Point mutations in a nanobody directed at an Amphi-Trp domain-containing protein

The starting design was a 122-residue nanobody (VHH) that sat against a largely helical surface of an Amphi-Trp domain-containing protein from Chloroflexota. All structures and binding outcomes described here were computed, and none was measured.

Target sequence: MSQNKEPQHKYFNLKSQDLKTQLQNLENYISIASKEKIEIWIDSDQETFLAIAPLKAVTAKLKCSILEVEKGIWRIKLSSY

Starting binder sequence: QVQLQESGGGLVQAGGSLRLSCAASGNILGGRNAGWYRQAPGKERELVAGIARLDLTVYADSVKGRFTISRDNAKNTVYLQMNSLKPEDTAVYYCAVSRGRYSWDPDSELYWGQGTQVTVSS

The predicted pose of the binder on its target:
Amino acid sequence: MSQNKEPQHKYFNLKSQDLKTQLQNLENYISIASKEKIEIWIDSDQETFLAIAPLKAVTAKLKCSILEVEKGIWRIKLSSY
Amino acid sequence: QVQLQESGGGLVQAGGSLRLSCAASGNILGGRNAGWYRQAPGKERELVAGIARLDLTVYADSVKGRFTISRDNAKNTVYLQMNSLKPEDTAVYYCAVSRGRYSWDPDSELYWGQGTQVTVSS
Repeated sequence: MSQNKEPQHKYFNLKSQDLKTQLQNLENYISIASKEKIEIWIDSDQETFLAIAPLKAVTAKLKCSILEVEKGIWRIKLSSY
Repeated sequence: QVQLQESGGGLVQAGGSLRLSCAASGNILGGRNAGWYRQAPGKERELVAGIARLDLTVYADSVKGRFTISRDNAKNTVYLQMNSLKPEDTAVYYCAVSRGRYSWDPDSELYWGQGTQVTVSS
């Protein structure tokens, strides 16, 4: 019998923050996702953040997906496998 | 179609250096992530180094300070400079390039090379 349930998650919105701040927060979010085994959702408007986040996630043994949720705003989901 | 060709692998003594190259078909690297994975016998494939837009890089802890990823967009080539090599660096090294602008899922979102063997002897 299969179960369909939405994962528990924490949400962080980085919209309008500069790239340096977004990258500093990413390290925190990766730590949370790794240690607490929860899904982390991050909204970002910075293309450079969106390019590097998947690489950092994979280095930390996390899954990473990205979807544009509004024009110019992308949602990154970090999760354990 | 993206085709990736690795070169530069081989046998080297511990403490030595190698430079791996990955030539990509087409003019595709400037807007994509690229990286190097390795897989030793009996181990899972692991990301060794990645390079993204503006040459931002990530490295596995085991290679920081010894390995450097770089790219030359004019030659459509990604490099891995490997210094101070250790026997535990022995593996098949694979070049990978993202299929999409922001993707990096190793199970479904990467183009892969065929791999090049690196063997580090004592």

Residues are numbered sequentially along each chain, not by an antibody scheme, and belong to the binder unless assigned to the target. In CDR1, Asn33 hydrogen-bonded to the backbone of target Ala51. In CDR2, Ala52, Leu54, Leu56 and Val58 together covered target Thr48, Ala51, Ile52, Leu55 and Lys56. In CDR3, Arg101 paired with target Glu47, while Tyr102 and Trp104 lay on hydrophobic surface. Framework Leu47 met target Val58. Each mutant was made from, and compared with, the best design so far, termed the baseline.

The Val58Ala mutation shortened a CDR2 side chain that touched target Ile52, Leu55 and Lys56. The mutant's predicted affinity was higher than that of the starting design, and it became the baseline. Ala58 touched only target Leu55. Glu46 gained a salt bridge with target Lys61 and Tyr102 a hydrogen bond to target Glu47, while Asn33 lost contact with target Leu55 and Ala52 with target Ile52. The smaller side chain may have let the binder settle more favorably.

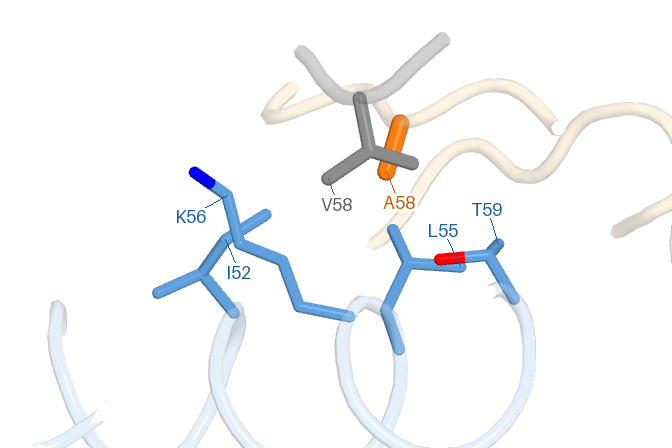
Val58Ala beside target Ile52, Leu55, Lys56 and Thr59, with the old side chain gray, the new one orange and target residues blue. Each close-up shows one of several predicted models, with close polar atoms joined by dashes; the text counts only contacts that most of the models share.

Leu56Gly removed a CDR2 side chain that rested on target Thr48 and Ile52. Owing to this mutation, the modelled complex weakened greatly. No reliable binding position emerged, so the cause is uncertain, although glycine both gives up hydrophobic surface and makes a loop more flexible.

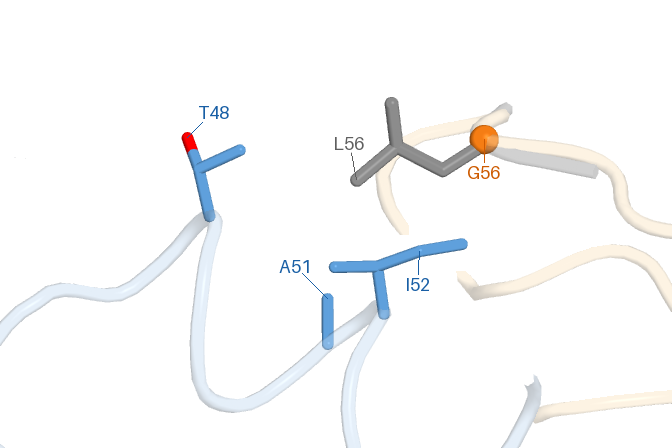
Leu56Gly laid onto the earlier design's pose, with target Thr48, Ala51 and Ile52.

Trp104Phe reduced the CDR3 ring that lay across target Pro54, Leu55 and Val58. The mutant was predicted to bind about as well as the baseline and was not kept. Phe104 touched only target Leu55, and Leu54 and Tyr102 let go of target Thr48 and Glu47, respectively. Renewed contacts from Asn33 and Ala52 may have offset these losses.

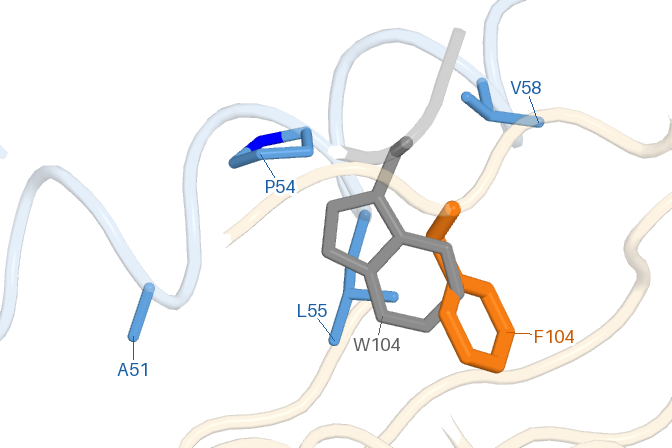
Trp104Phe with target Ala51, Pro54, Leu55 and Val58.

Leu56Ala put a methyl group where leucine had spanned target Thr48 and Ile52. Carrying it, the modelled complex appeared far less stable than the baseline. Ala56 still met target Ile52 but no longer reached Thr48, suggesting that leucine's length was needed to cover both.

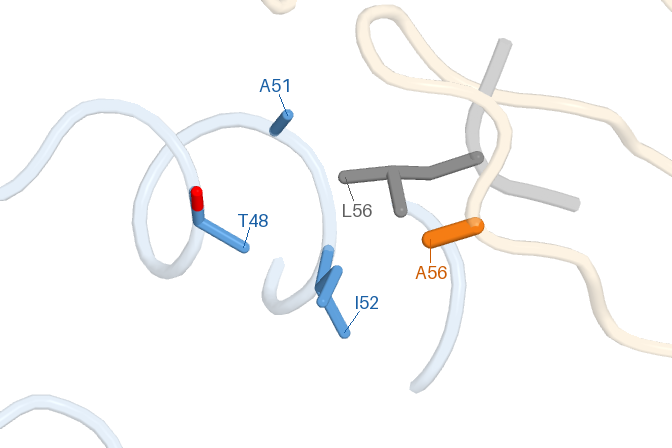
Leu56Ala with target Thr48, Ala51 and Ile52.

Tyr102Phe removed the hydroxyl from a CDR3 residue that hydrogen-bonded to target Glu47 and also touched target Leu50, Ala51, Ile66 and Trp74. Predicted binding worsened as a consequence. The ring kept its hydrophobic partners but lost target Glu47. The missing polar contact may have contributed, though Trp104Phe had lost the same bond without a net cost.

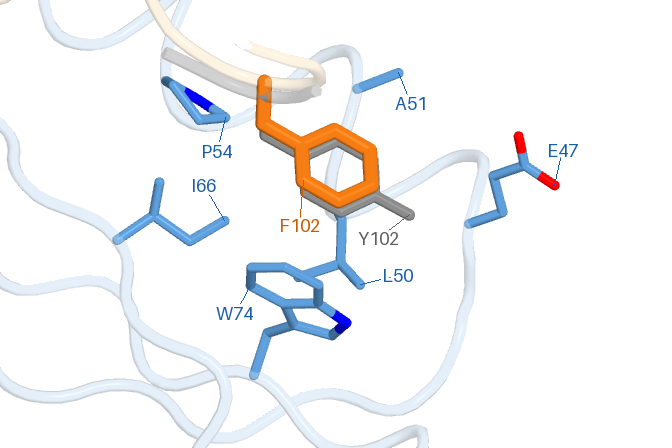
Tyr102Phe with target Glu47, Leu50, Ala51, Ile66 and Trp74.

Arg53Ser replaced a CDR2 arginine that formed a salt bridge with target Glu47. The computed verdict was essentially unchanged binding, and the baseline was retained. Ser53 only grazed target Thr48 and Ala51, while Tyr102 lost target Ile66 and Trp104 lost target Pro54. Asn33 and Ala52 regained contacts with the helix, which perhaps compensated.

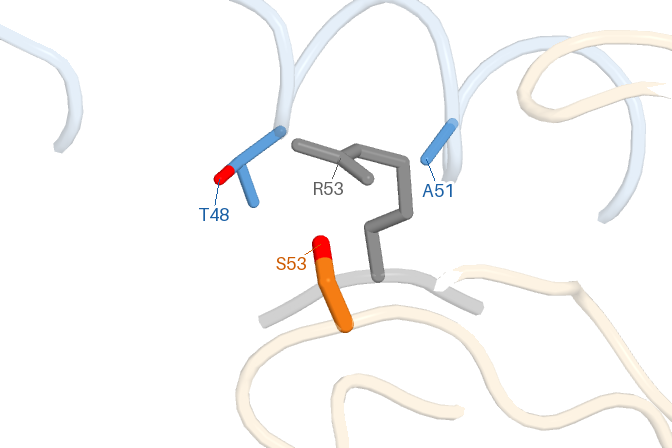
Arg53Ser with target Thr48 and Ala51, the old binder laid onto the new pose.

Leu56Thr introduced a short, branched, polar residue in place of the leucine on target Thr48 and Ile52. Predicted affinity was far lower than that of the baseline. Like alanine, threonine reached only target Ile52. Taken together, the substitutions here pointed to a need for a longer hydrophobic side chain.

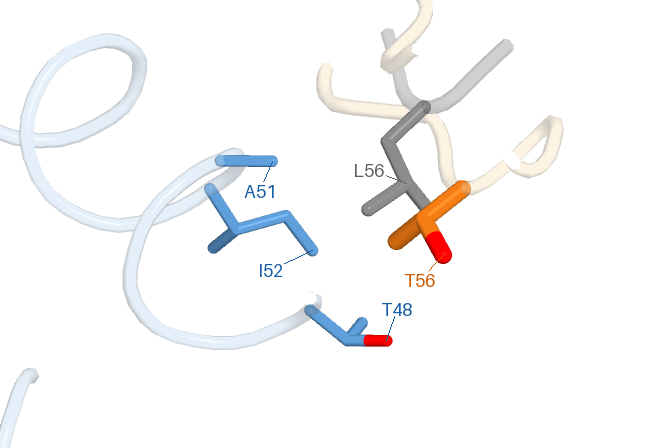
Leu56Thr with target Thr48, Ala51 and Ile52.

Gly50Asn added a side chain at a CDR2 position in only marginal contact with target Leu55. The mutant was expected to bind far less avidly than the baseline. It could not be placed on the target with confidence. Asparagine may have needed more room than this position offered.

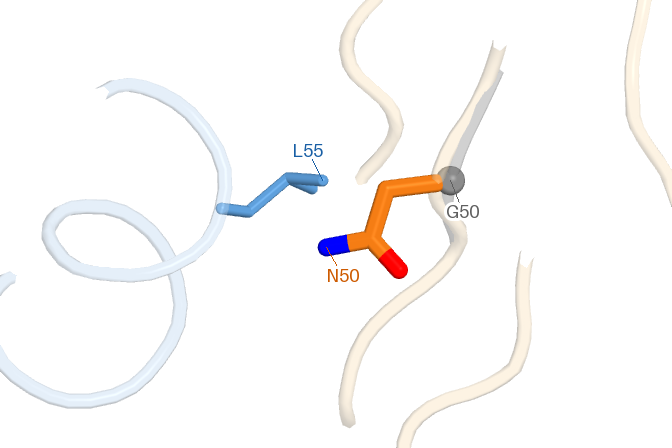
Gly50Asn laid onto the earlier design's pose, with target Leu55.

Ala52Gly deleted the CDR2 methyl group that sat against target Ala51. With this mutation, the computed complex appeared much less stable than the baseline, and its geometry was uncertain. The methyl group plausibly filled a small gap against the helix or helped hold the loop in shape.

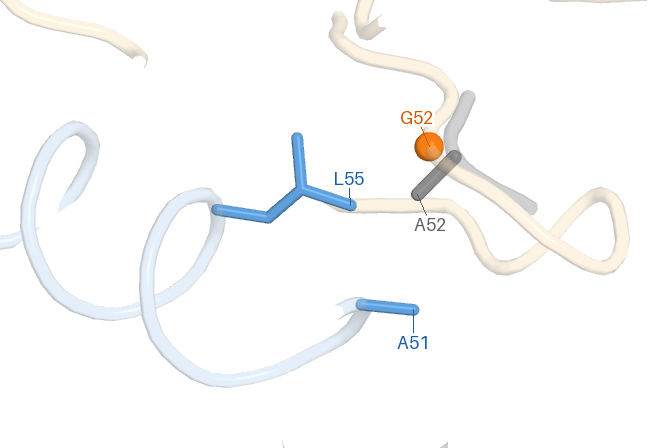
Ala52Gly with target Ala51 and Leu55.

Ala58Pro exchanged the alanine touching target Leu55 for a cyclic residue. The consequence was a large drop in predicted binding. No dependable pose was obtained. Proline restricts the backbone and lacks an amide hydrogen, so it may have distorted this end of CDR2.

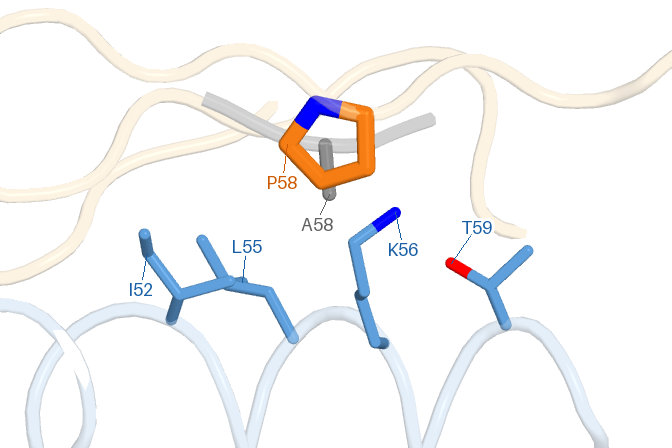
Ala58Pro with target Ile52, Leu55, Lys56 and Thr59.

Tyr102Leu placed an aliphatic side chain where tyrosine had contacted target Glu47, Leu50, Ala51, Ile66 and Trp74. The predicted verdict was little change in binding, and tyrosine was retained. Leu102 merely brushed target Glu47, and Leu54 lost target Thr48, but Asn33 regained target Ala51 and Leu55, and Leu47 also reached target Leu55. These gains may have compensated, although the contacts do not readily explain why leucine fared better than phenylalanine.

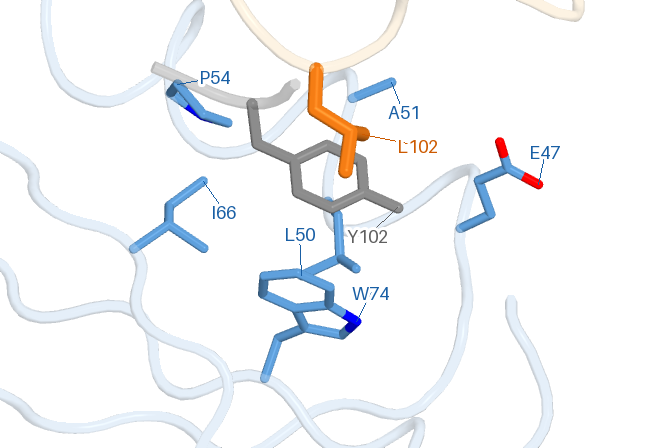
Tyr102Leu with target Glu47, Leu50, Ala51, Ile66 and Trp74.

Ala58Ile enlarged the CDR2 side chain lying against target Leu55. Compared with the baseline, the mutant had a far lower computed affinity, and it found no well-defined position on the target. Since alanine had outperformed valine, the site probably had little room for branched bulk.

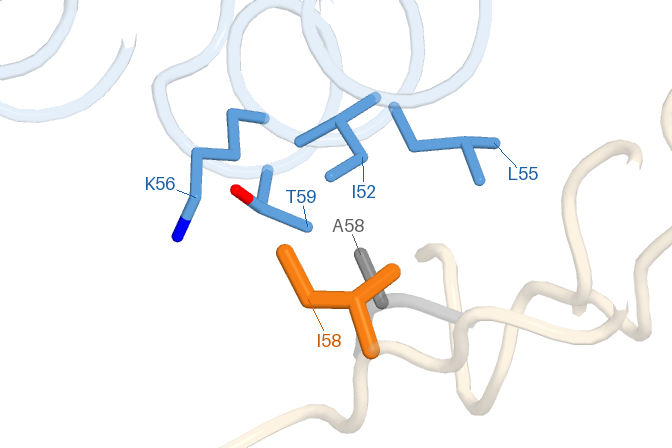
Ala58Ile with target Ile52, Leu55, Lys56 and Thr59.

Tyr102Ser kept a hydroxyl but removed the ring that lay among target Glu47, Leu50, Ala51, Ile66 and Trp74. As a result, the predicted complex weakened sharply. Its contacts could not be reliably assigned. Given that leucine was tolerated, serine was perhaps too small or too polar for this position.

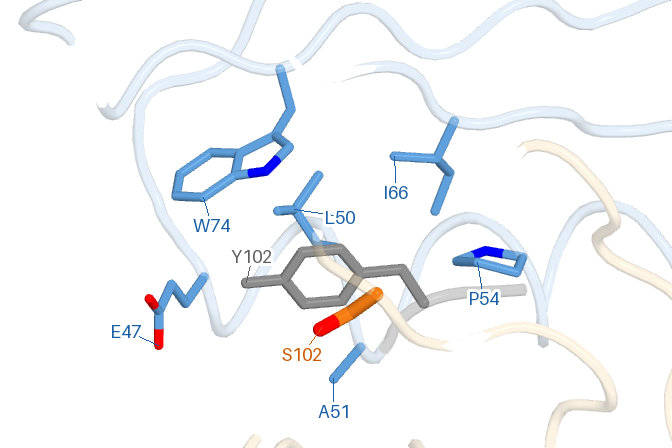
Tyr102Ser with target Glu47, Leu50, Ala51, Ile66 and Trp74.

Pro106Arg replaced a CDR3 proline that scarcely reached target Tyr81. The mutant was predicted to bind more avidly than the baseline and took its place, carrying Val58Ala as well. Arg106 made no persistent target contact. Asn33 recovered its hydrogen bond to target Ala51 and its contact with target Leu55, and Ala52 again met target Ile52. Meanwhile, Tyr102 lost its hydrogen bond to target Glu47, and Trp104 left target Pro54. The benefit was presumably indirect, perhaps because the loop could relax without proline.

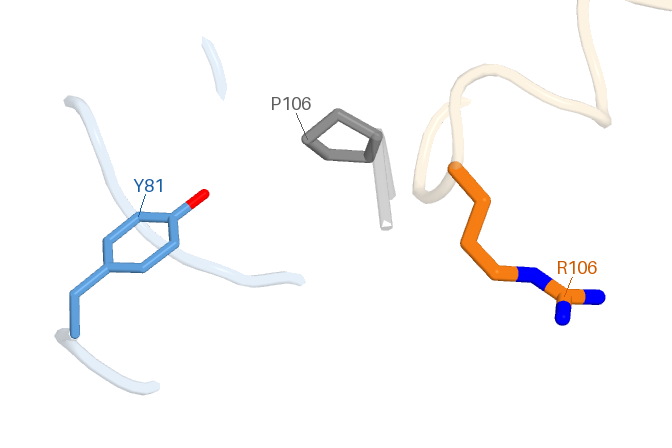
Pro106Arg with target Tyr81.

Asn33Phe substituted an aromatic ring for the CDR1 amide that bonded to the backbone of target Ala51 and touched target Leu55. Carrying this mutation, the modelled complex appeared far less stable than the new baseline. No trustworthy arrangement was found, possibly because the ring was too large to fit so near the helix.

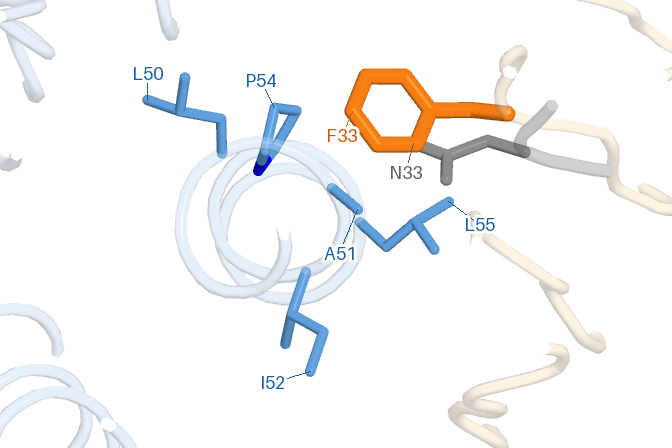
Asn33Phe with target Leu50, Ala51, Ile52, Pro54 and Leu55.

Asn33Leu set a nonpolar residue of similar shape in place of the same asparagine, beside target Ala51 and Leu55. Predicted binding worsened greatly. Leu33 touched both residues but could not form the hydrogen bond. Arg53 lost its packing against target Glu47 and Thr48, and Tyr102 lost target Trp74 while regaining its bond to target Glu47. The somewhat bulkier side chain may have disturbed the neighboring loops.

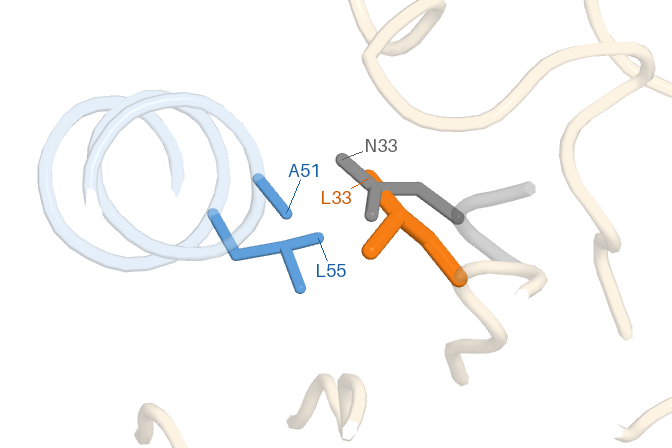
Asn33Leu with target Ala51 and Leu55.

Arg101Pro replaced the CDR3 arginine that formed a salt bridge with target Glu47. The computed verdict was roughly unchanged binding, and the mutation was not carried forward. Pro101 made only glancing contact with target Ala51, and Thr57 gained a backbone hydrogen bond to target Lys56. The salt bridge seemed dispensable, perhaps because Arg53 could pair with the same glutamate.

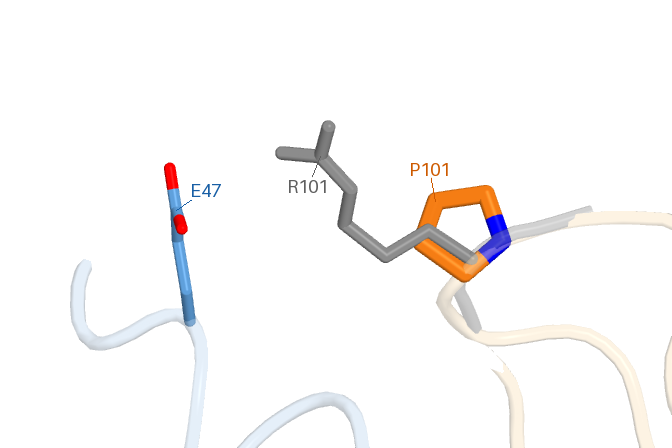
Arg101Pro with target Glu47.

Asn33Pro put a compact ring where asparagine had bonded to target Ala51 and leaned on target Leu55. Predicted affinity was about the same as that of the baseline, which was retained. Pro33 only skimmed those two residues. Leu56 traded target Thr48 for target Leu23, and Thr57 gained a backbone hydrogen bond to target Lys56. The asparagine's hydrogen bond thus seemed replaceable, and compactness may have mattered more here.

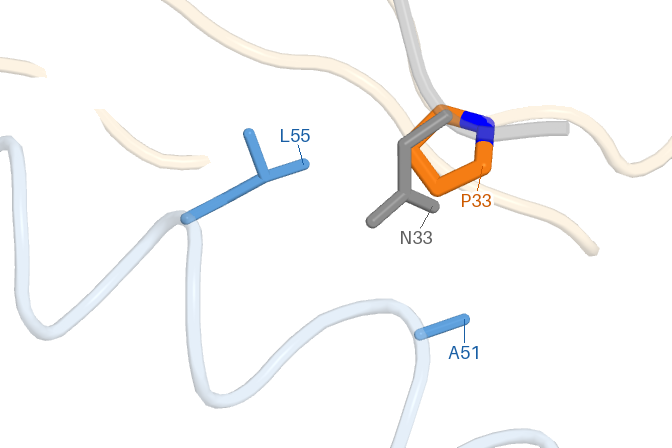
Asn33Pro with target Ala51 and Leu55.

Gly50Asn was also made in the baseline containing Arg106, where the glycine again lay just within reach of target Leu55. Owing to the mutation, the modelled complex weakened greatly. Asn50 hydrogen-bonded to the backbone of target Ala51, but the binder sat in a different pose, suggesting that the original arrangement could not accommodate the side chain.

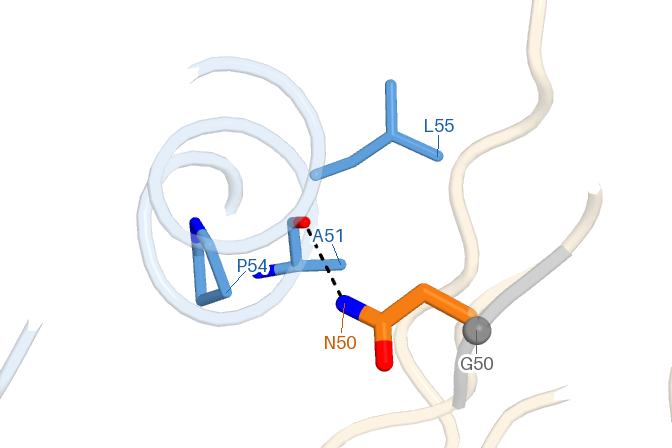
Gly50Asn with target Ala51, Pro54 and Leu55, the old binder laid onto the new pose.

The best design overall combined Val58Ala and Pro106Arg. It was predicted to bind far better than the starting design, and its interface was modelled with confidence.

Final binder sequence: QVQLQESGGGLVQAGGSLRLSCAASGNILGGRNAGWYRQAPGKERELVAGIARLDLTAYADSVKGRFTISRDNAKNTVYLQMNSLKPEDTAVYYCAVSRGRYSWDRDSELYWGQGTQVTVSS

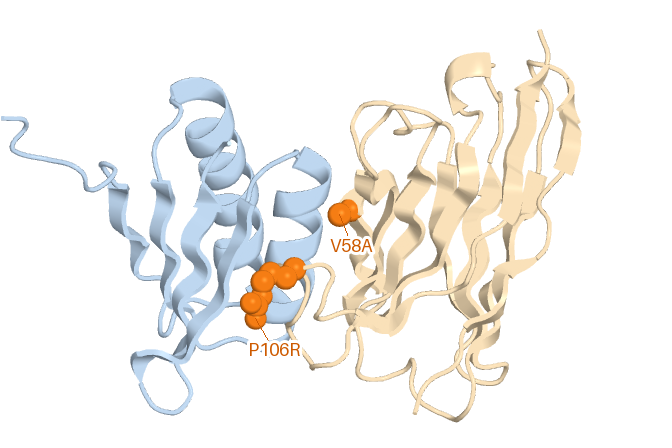
The final complex, with the target pale blue, the binder pale orange and the side chains changed by Val58Ala and Pro106Arg as orange spheres.

The predictions favor a binder that fits closely along the target's helical surface from Glu47 to Thr59. CDR2 carried much of that fit, preferring a long hydrophobic leucine at 56 over target Thr48 and Ile52, alanine at 52 against target Ala51, and glycine at 50 and alanine at 58 near target Leu55. In CDR1, position 33 suited a compact residue, either asparagine or proline. In CDR3, position 102 accepted tyrosine or leucine, position 104 accepted tryptophan or phenylalanine, and arginine was preferred to proline at 106 despite making no lasting contact. Salt bridges to target Glu47 and Lys61 flanked this core, although either Arg53 or Arg101 could be replaced singly. The predictions argue against shortening Leu56 or Ala52, and against asparagine at 50, isoleucine or proline at 58, leucine or phenylalanine at 33, and serine or, less strongly, phenylalanine at 102.